Side chains at a strand-and-loop surface: a nanobody against an NlpC/P60 family protein

The surface covered by the binder was a mixed one, in which greasy residues on neighbouring strands lay beside acidic positions and a polar loop. It belonged to a bacterial NlpC/P60 family protein, a family best known for enzymes that cut cell-wall peptides. The binder was a nanobody, and all three of its variable loops (CDR1, CDR2 and CDR3) reached this surface. The structures and the outcomes alike were computed, and no experiment stands behind them. Residues were numbered sequentially along each chain.

Target sequence: MQAVEGAKVDYKDDFSNVRPGDLLFFGEKKISHVAISLGGKDYIHQSGDVHINSFDPNTQNYNEKNHKKLKAVRRFF

Starting nanobody, the first baseline: QVQLQESGGGLVQAGGSLRLSCAASERNDDILFSGWFRQGPGKEREFAAAITSSGLITYYADSVKGRFTISRDNDKNTVYLQMNSLKPDDTAVYYCAAGRRGYATRVNRPPSMAYWGQGTQVTVSS

Co-folded model of the target and the binder:
């Protein structure tokens, strides 16, 4: 059985619980986009091209739209 | 400051193999990914391969996919590029590079790299 849901990660505002490989689910009413965590606030995803972005608003690669749409973080062991 | 040092370059016959190494001078938790770029005679530096710091995700340029394998050993702070089925067109200076948290936006673009090695020459003879 694939771990479709995985273990839920309570990422809080500081993202200290988020580990490399955790999946990030973005959307409004429904999930529309998925990314892979690089650990903490950093993530990699497909958005036209392969992008690296951050949830840290003080970085040049902060993506406010994605941050506002983050709905869940899941861990598949 | 992290310093990157390449090794393993040299002269090899077409069809042969080489393994490049890139040793980092110290562990740096701000590095999100590392990779290899190459610059052939009279050409611009181009992307070859990248690997995330966890090792979970790899990327390859189409020109090397299936022939090159990037890997890492985090205990040694070292990234490797195994190059098989080498062709004369693979002749280039190979540069190790790494992207840093807060700055890197692409794994395959030179401006996204915060650290660069000095390069190691690979020459593939026909």
């Amino acid at each position: 059985m694939q771990a479709v849901e995985g273990a839920k990660v309570d990422y809080k505002d500081d993202f200290s619980n988020v580990r490399p490989g955790d999946l990030l689910f973005f959307g409004e009413k429904k999930i529309s986009h998925v990314a892979i965590s690089l650990g903490g606030k950093d993530y990699i995803h497909q958005s036209g091209d392969v992008h690296i972005n951050s949830f840290d608003p003080n970085t040049q690669n902060y993506n406010e739209k994605n941050h506002k749409k983050l709905k869940a973080v899941r861990r598949f062991f | 400051q992290v310093q990157l040092q390449e090794s393993g370059g040299g002269l090899v016959q077409a069809g042969g193999s080489l393994r490049l190494s890139c040793a980092a001078s110290e562990r740096n938790d701000d590095i999100l990914f590392s990779g290899w770029f190459r610059q052939g005679p009279g050409k611009e530096r181009e992307f070859a391969a990248a690997i995330t710091s966890s090792g979970l995700i790899t990327y390859y340029a189409d020109s090397v996919k299936g022939r090159f394998t990037i890997s890492r050993d985090n205990d040694k702070n070292t990234v490797y590029l195994q190059m098989n089925s080498l062709k004369p067109d693979d002749t280039a200076v190979y540069y190790c590079a790494a992207g840093r948290r807060g700055y890197a936006t692409r794994v395959n673009r030179p401006p996204s790299m915060a650290y660069w090695g000095q390069g190691t020459q690979v020459t593939v003879s026909s």

On the target, L38, I44, V50 and I52 offered the greasy strand surface, with I36 nearby and P20 at one edge. D42 and D49 supplied negative charge, and T59, Q60 and N61 formed the polar loop. In the starting model, CDR1 and CDR2 of the binder lay mostly on the greasy part, while CDR3 ran along I52 and N61 and placed arginines near both acids. Each round tested one replacement against the baseline of the moment.

The first round made the replacement R109K in CDR3. It was predicted to be neutral, and the baseline stayed as it was. The binder's R109 had formed a salt bridge with the target's D49, whereas K109 only grazed that residue. Both side chains are positively charged, and R106 of the binder also bridged to D49, so this contact was probably not critical.

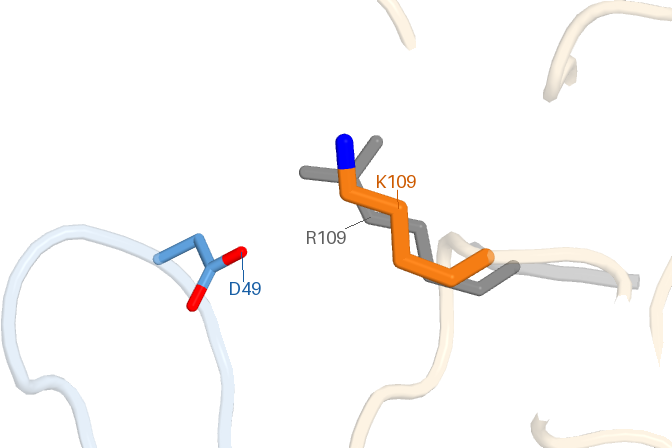
Close-up of R109K, with the old side chain in gray, the new one in orange and the target's D49 in blue. The close-ups each come from a single predicted structure, whose polar contacts are dashed; the description keeps to bonds found in a majority of the models.

The next round took Y103K, also in CDR3. Computed binding was essentially unchanged, so Y103 was retained. Tyrosine and lysine each made only slight contact with the target's Q60. With so little at stake in either model, exchanging an aromatic ring for a charged chain plausibly had little to disturb.

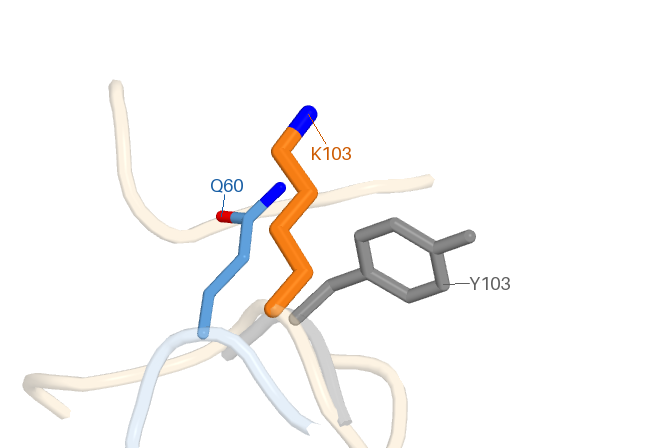
Close-up of Y103K beside the target's Q60.

In CDR2, the replacement S54R followed. Predicted binding held level, and the baseline was kept. Both S54 and R54 packed against the target's P20. Elsewhere, the binder's I57 gained contact with I44 and its N108 gained a hydrogen bond and packing with D49, while Y59 lost its contact with I44. These shifts may roughly have offset one another.

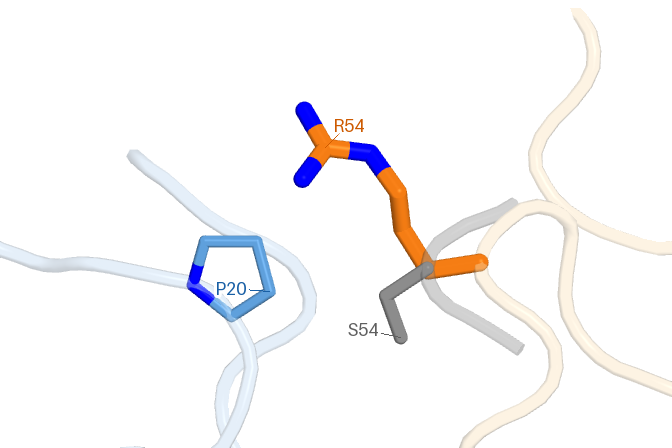
Close-up of S54R beside the target's P20.

The replacement T52I, again in CDR2, came next. Computed binding went down, and T52 stayed. The threonine had packed on the target's L38; the isoleucine kept that contact and added I44. On paper this was a greasier and larger interface, so the listed contacts do not explain the loss.

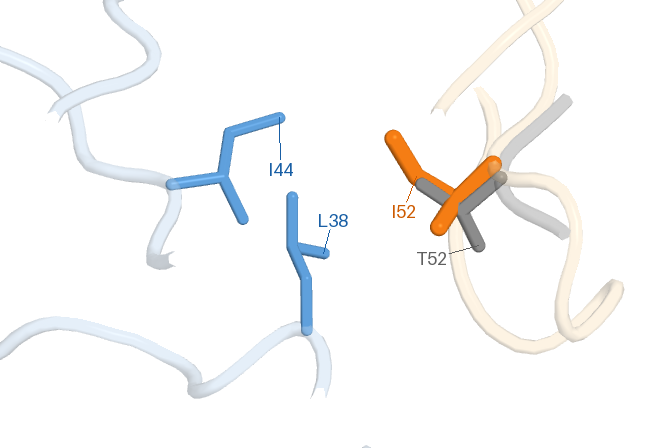
Close-up of T52I beside the target's L38 and I44.

F33I then altered CDR1. The replacement was predicted to be beneficial, and I33 was carried forward into a new baseline. Both the phenylalanine and the isoleucine packed on the target's I52, so the contact itself did not distinguish them. A plausible reading is that the smaller aliphatic side chain suited this spot better than an aromatic ring.

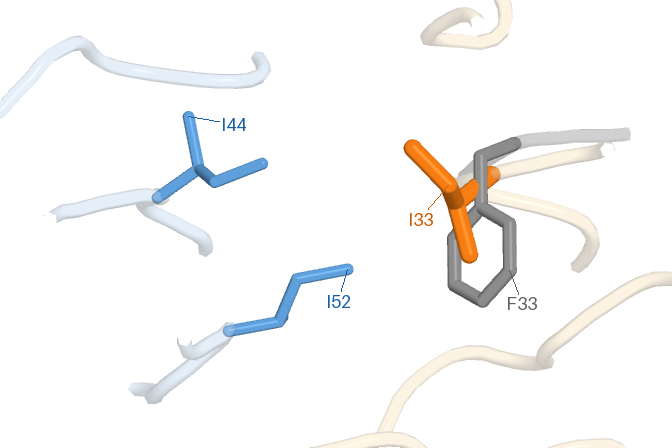
Close-up of F33I beside the target's I44 and I52.

The following round made the replacement G102D in CDR3. Computed binding fell sharply, and G102 was kept. The glycine had shared backbone hydrogen bonds with Q60 and N61 in the target's loop. D102 kept the one with Q60 but not the one with N61, and its side chain packed on T59; the neighbouring R101 gained a hydrogen bond to N61 through its own backbone. Glycine has no side chain, so the likeliest cost was that of putting one here.

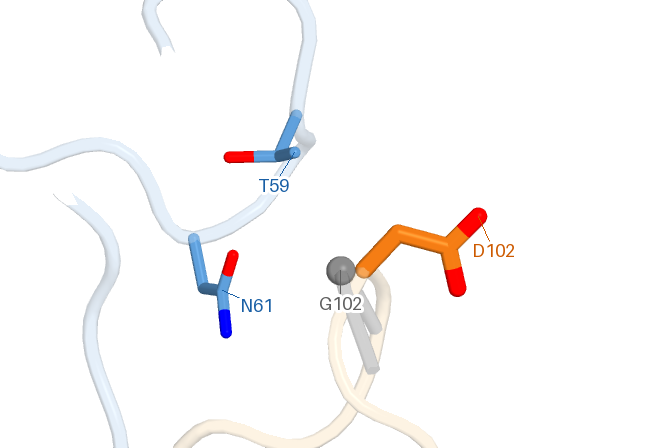
Close-up of G102D beside the target's T59 and N61.

Position 54 in CDR2 returned with S54T. It was predicted to be neutral, and the serine remained. In this baseline S54 made only slight contact with the target's P20, and T54 packed against it more fully. Since the added contact brought no computed gain, this edge of the interface seemed to have little influence.

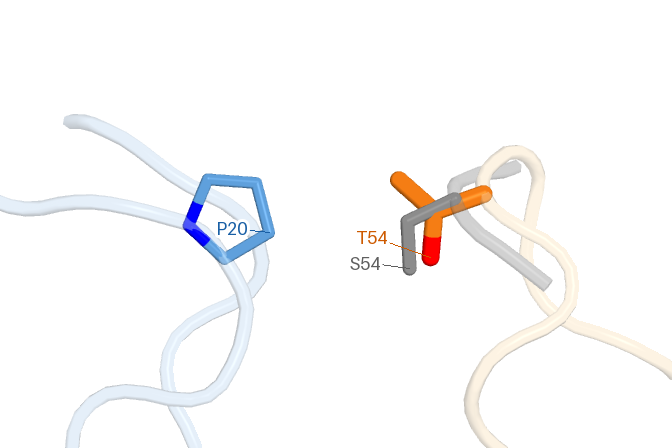
Close-up of S54T beside the target's P20.

R101N was the next replacement, in CDR3. Predicted binding dropped by a large margin, and the arginine stayed. R101 had both packed on the target's D42 and formed a salt bridge with it, while N101 merely brushed against the same residue. Asparagine is shorter and carries no charge, which fits the loss of that pairing and probably accounts for much of the fall.

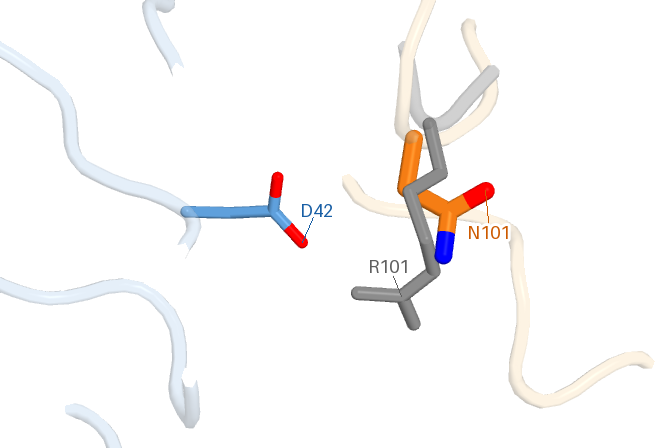
Close-up of R101N beside the target's D42.

Further along CDR3, the round tested V107I. Computed binding went up, and I107 joined I33 in the baseline. Valine and isoleucine alike shared backbone hydrogen bonding with the target's V50 and packed on V50 and I52. The salt bridge between the binder's R109 and D49 disappeared, yet the prediction still improved. The slightly larger greasy side chain may have filled the space beside V50 and I52 better.

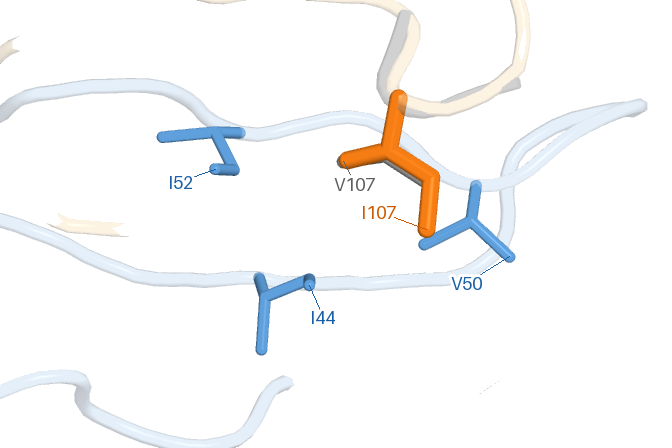
Close-up of V107I beside the target's I44, V50 and I52.

Another CDR3 replacement, A104I, was tried on that baseline. It was predicted to be beneficial, and I104 was carried forward with I33 and I107. The alanine had reached the target through a backbone hydrogen bond to N61. The isoleucine preserved that bond and also packed on I52, so the added greasy contact is a reasonable explanation for the gain.

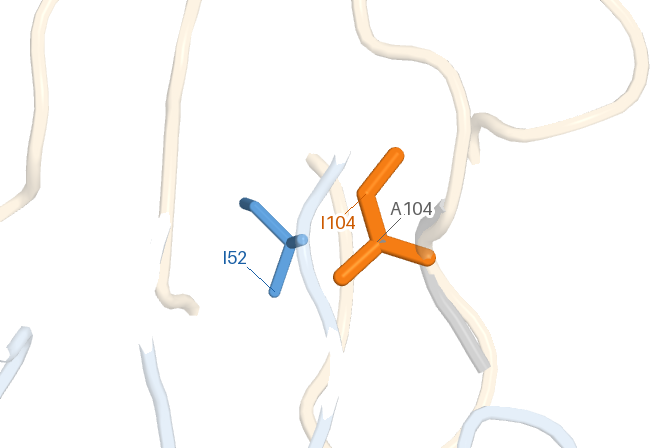
Close-up of A104I beside the target's I52.

The glycine at position 102 was examined again with G102T. This was predicted to be strongly deleterious, and the baseline did not change. The backbone hydrogen bonding between G102 and the target's Q60 gave way to a slight touch, while R109 of the binder regained its salt bridge with D49. That regained bridge did not rescue the design. As with aspartate, the added side chain itself was the probable problem.

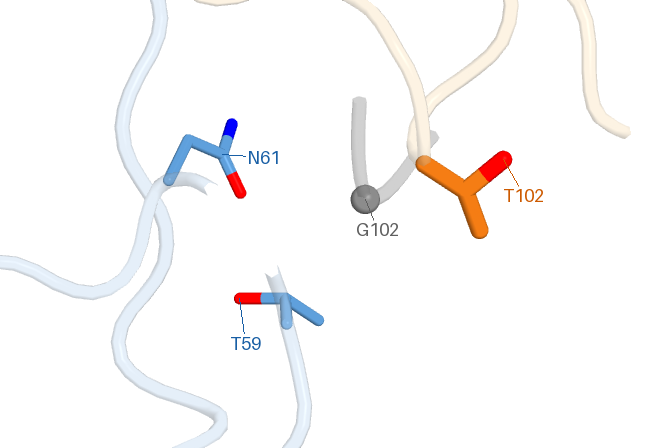
Close-up of G102T beside the target's T59 and N61.

In CDR1, the round made the replacement L32I. Computed binding barely moved, and L32 was retained. The leucine had packed on the target's L38, D42 and I52; the isoleucine kept the first two contacts and lost the third. The two side chains are equally greasy and similar in size, which may be why the exchange was tolerated.

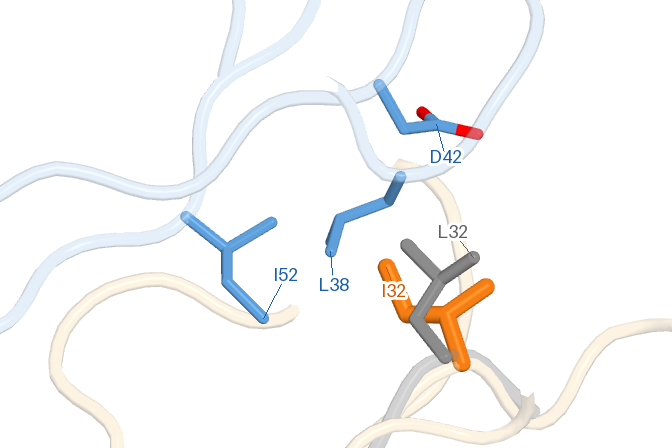
Close-up of L32I beside the target's L38, D42 and I52.

N108L shifted attention back to CDR3. Predicted binding went down, and N108 stayed. The asparagine had only skimmed the target's D49, whereas the leucine packed on V50, and the binder's R109 regained its salt bridge with D49. More contact therefore accompanied a poorer prediction. Leucine's lack of polarity may have suited this position, close to an acid, less well.

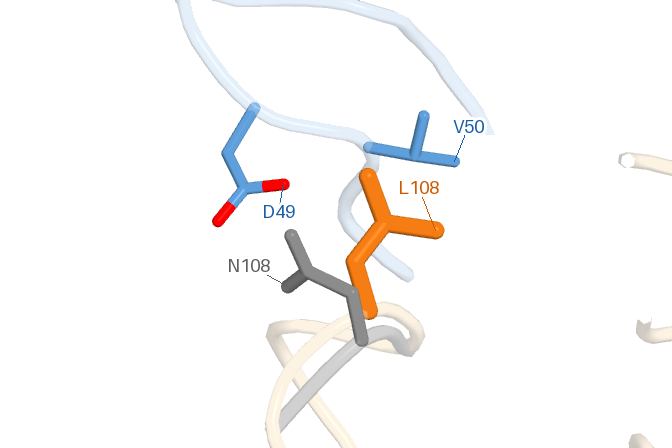
Close-up of N108L beside the target's D49 and V50.

At position 57 in CDR2, the replacement was I57Y. It was predicted to be neutral, leaving I57 in place. Isoleucine and tyrosine both packed on the target's I36. Tyrosine's ring could apparently stand in for the aliphatic chain at this contact, but it offered no computed advantage.

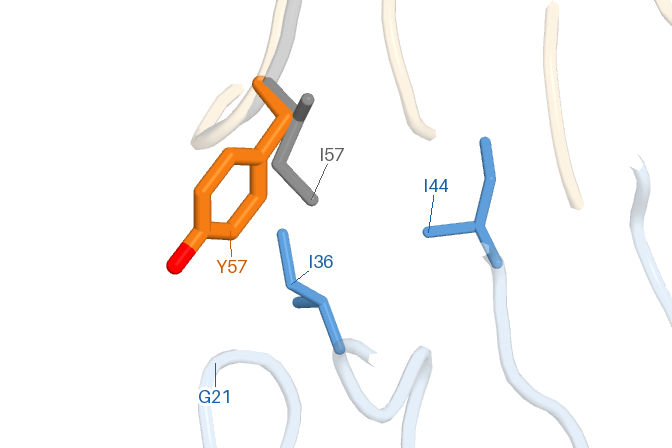
Close-up of I57Y beside the target's G21, I36 and I44.

L32N put a polar side chain into the CDR1 position already tested with isoleucine. Computed binding went down, and the leucine was kept. N32 lost the packing on D42 and made only slight contact with L38 and I52. CDR3 also rearranged: I104 exchanged its contact with I52 and its hydrogen bond to N61 for packing on N61, T105 moved its packing from N61 to I52, and Y103 gained a backbone hydrogen bond to N61. A polar amide was probably a poor substitute for leucine on this greasy patch.

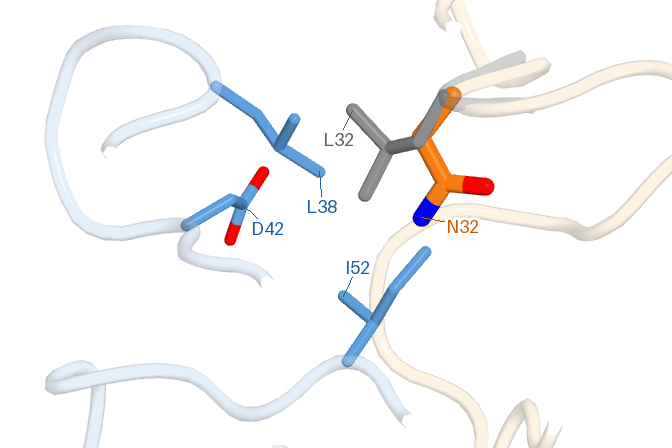
Close-up of L32N beside the target's L38, D42 and I52.

The CDR2 replacement Y59W came next. It was predicted to be deleterious, and Y59 remained. Tyrosine and tryptophan both packed on the target's I44 and V50, although the binder's L32 lost its contact with I52. That same loss had been harmless in L32I, so it is a weak explanation by itself. Tryptophan's greater bulk may have been harder to accommodate.

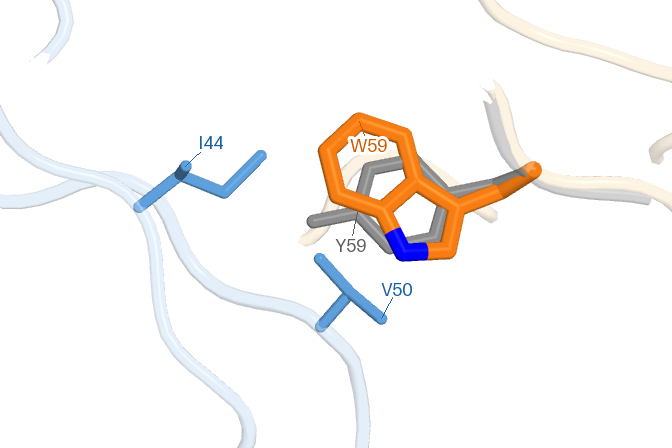
Close-up of Y59W beside the target's I44 and V50.

I57F tried a second aromatic residue at position 57. Predicted binding again stayed level, and the isoleucine was kept. F57 maintained the packing on the target's I36 and added G21. As with tyrosine, the site seemed to accept a ring without rewarding it, even when the contact spread.

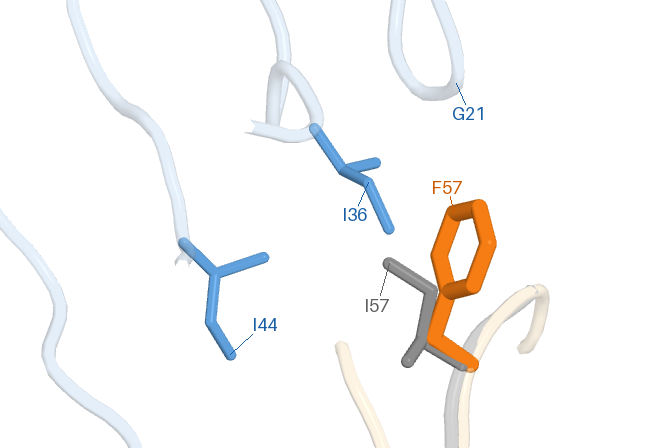
Close-up of I57F beside the target's G21, I36 and I44.

G102L placed a greasy side chain at the CDR3 glycine. Computed binding fell heavily, and G102 stayed. L102 kept the backbone hydrogen bonding with the target's Q60 and packed on T59. The binder's R101 lost its salt bridge with D42, while R109 gained one with D49. Because the pairing with Q60 survived, its loss cannot be the common cause at this position; a side chain of any kind remains the simpler inference.

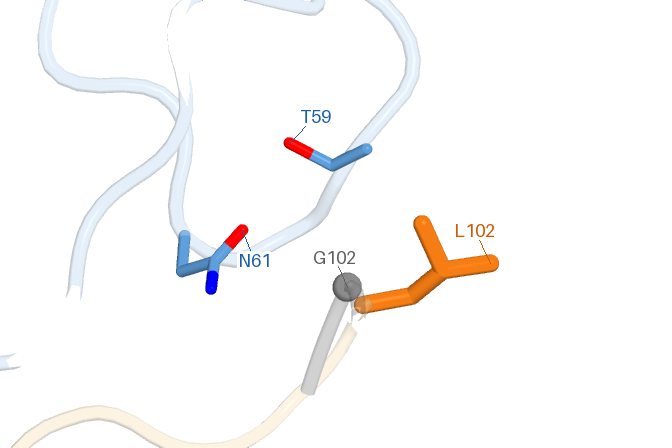
Close-up of G102L beside the target's T59 and N61.

T105I was a further CDR3 replacement. It was predicted to be neutral, and T105 was retained. Both residues shared backbone hydrogen bonding with the target's I52, but the side chain's packing moved from N61 to I52. Y103 gained a backbone hydrogen bond to N61, while I104 lost its bond to N61 and its packing on I52, and I107 also let go of I52. The new greasy contact may simply have replaced those lost nearby.

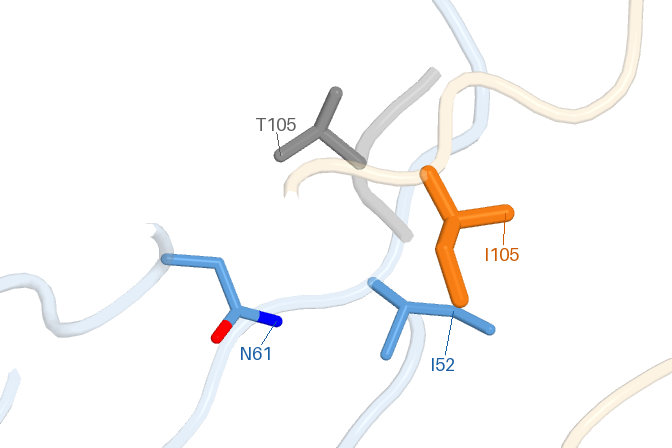
Close-up of T105I beside the target's I52 and N61.

The best design was therefore the baseline carrying F33I, V107I and A104I, which was predicted to bind far better than the starting nanobody.

Final sequence: QVQLQESGGGLVQAGGSLRLSCAASERNDDILISGWFRQGPGKEREFAAAITSSGLITYYADSVKGRFTISRDNDKNTVYLQMNSLKPDDTAVYYCAAGRRGYITRINRPPSMAYWGQGTQVTVSS

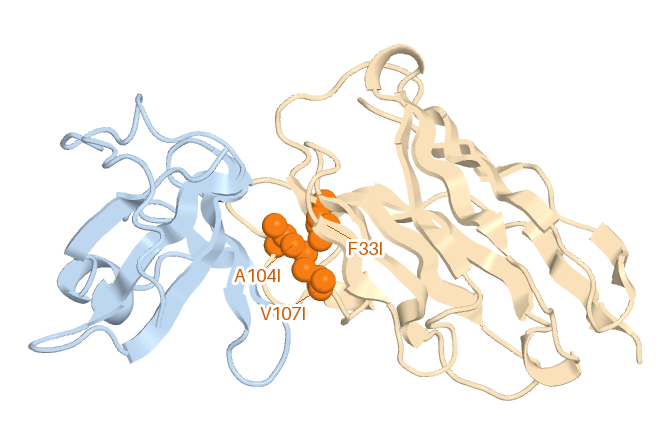
The whole final complex, with the target in pale blue, the binder in pale orange and the side chains that differ from the start shown as orange spheres.

Taken together, the predictions favor a binder that sets medium-sized aliphatic side chains against the target's greasy strands. Isoleucine at 33, 104 and 107 served I52, with I107 also covering V50, and leucine or isoleucine at 32 suited L38 where asparagine did not. In CDR2, the predictions favor keeping T52 against L38 and Y59 against I44 and V50, since the one alternative tried at each was worse. Position 57 needs a greasy or aromatic side chain at most, as isoleucine, tyrosine and phenylalanine were equivalent on I36.

The charged and polar parts ask for something different. An arginine at 101 facing D42 appears important, although only asparagine was tested in its place. Near D49, the exact partner of R109 mattered little, but leucine at 108 is best avoided. Glycine at 102, beside Q60 and N61, is the firmest requirement: acidic, polar and greasy side chains all brought large predicted losses. Positions 54, 103 and 105 tolerated what was tried and offer room for variation. Added contact alone is a poor guide, as T52I and N108L both showed.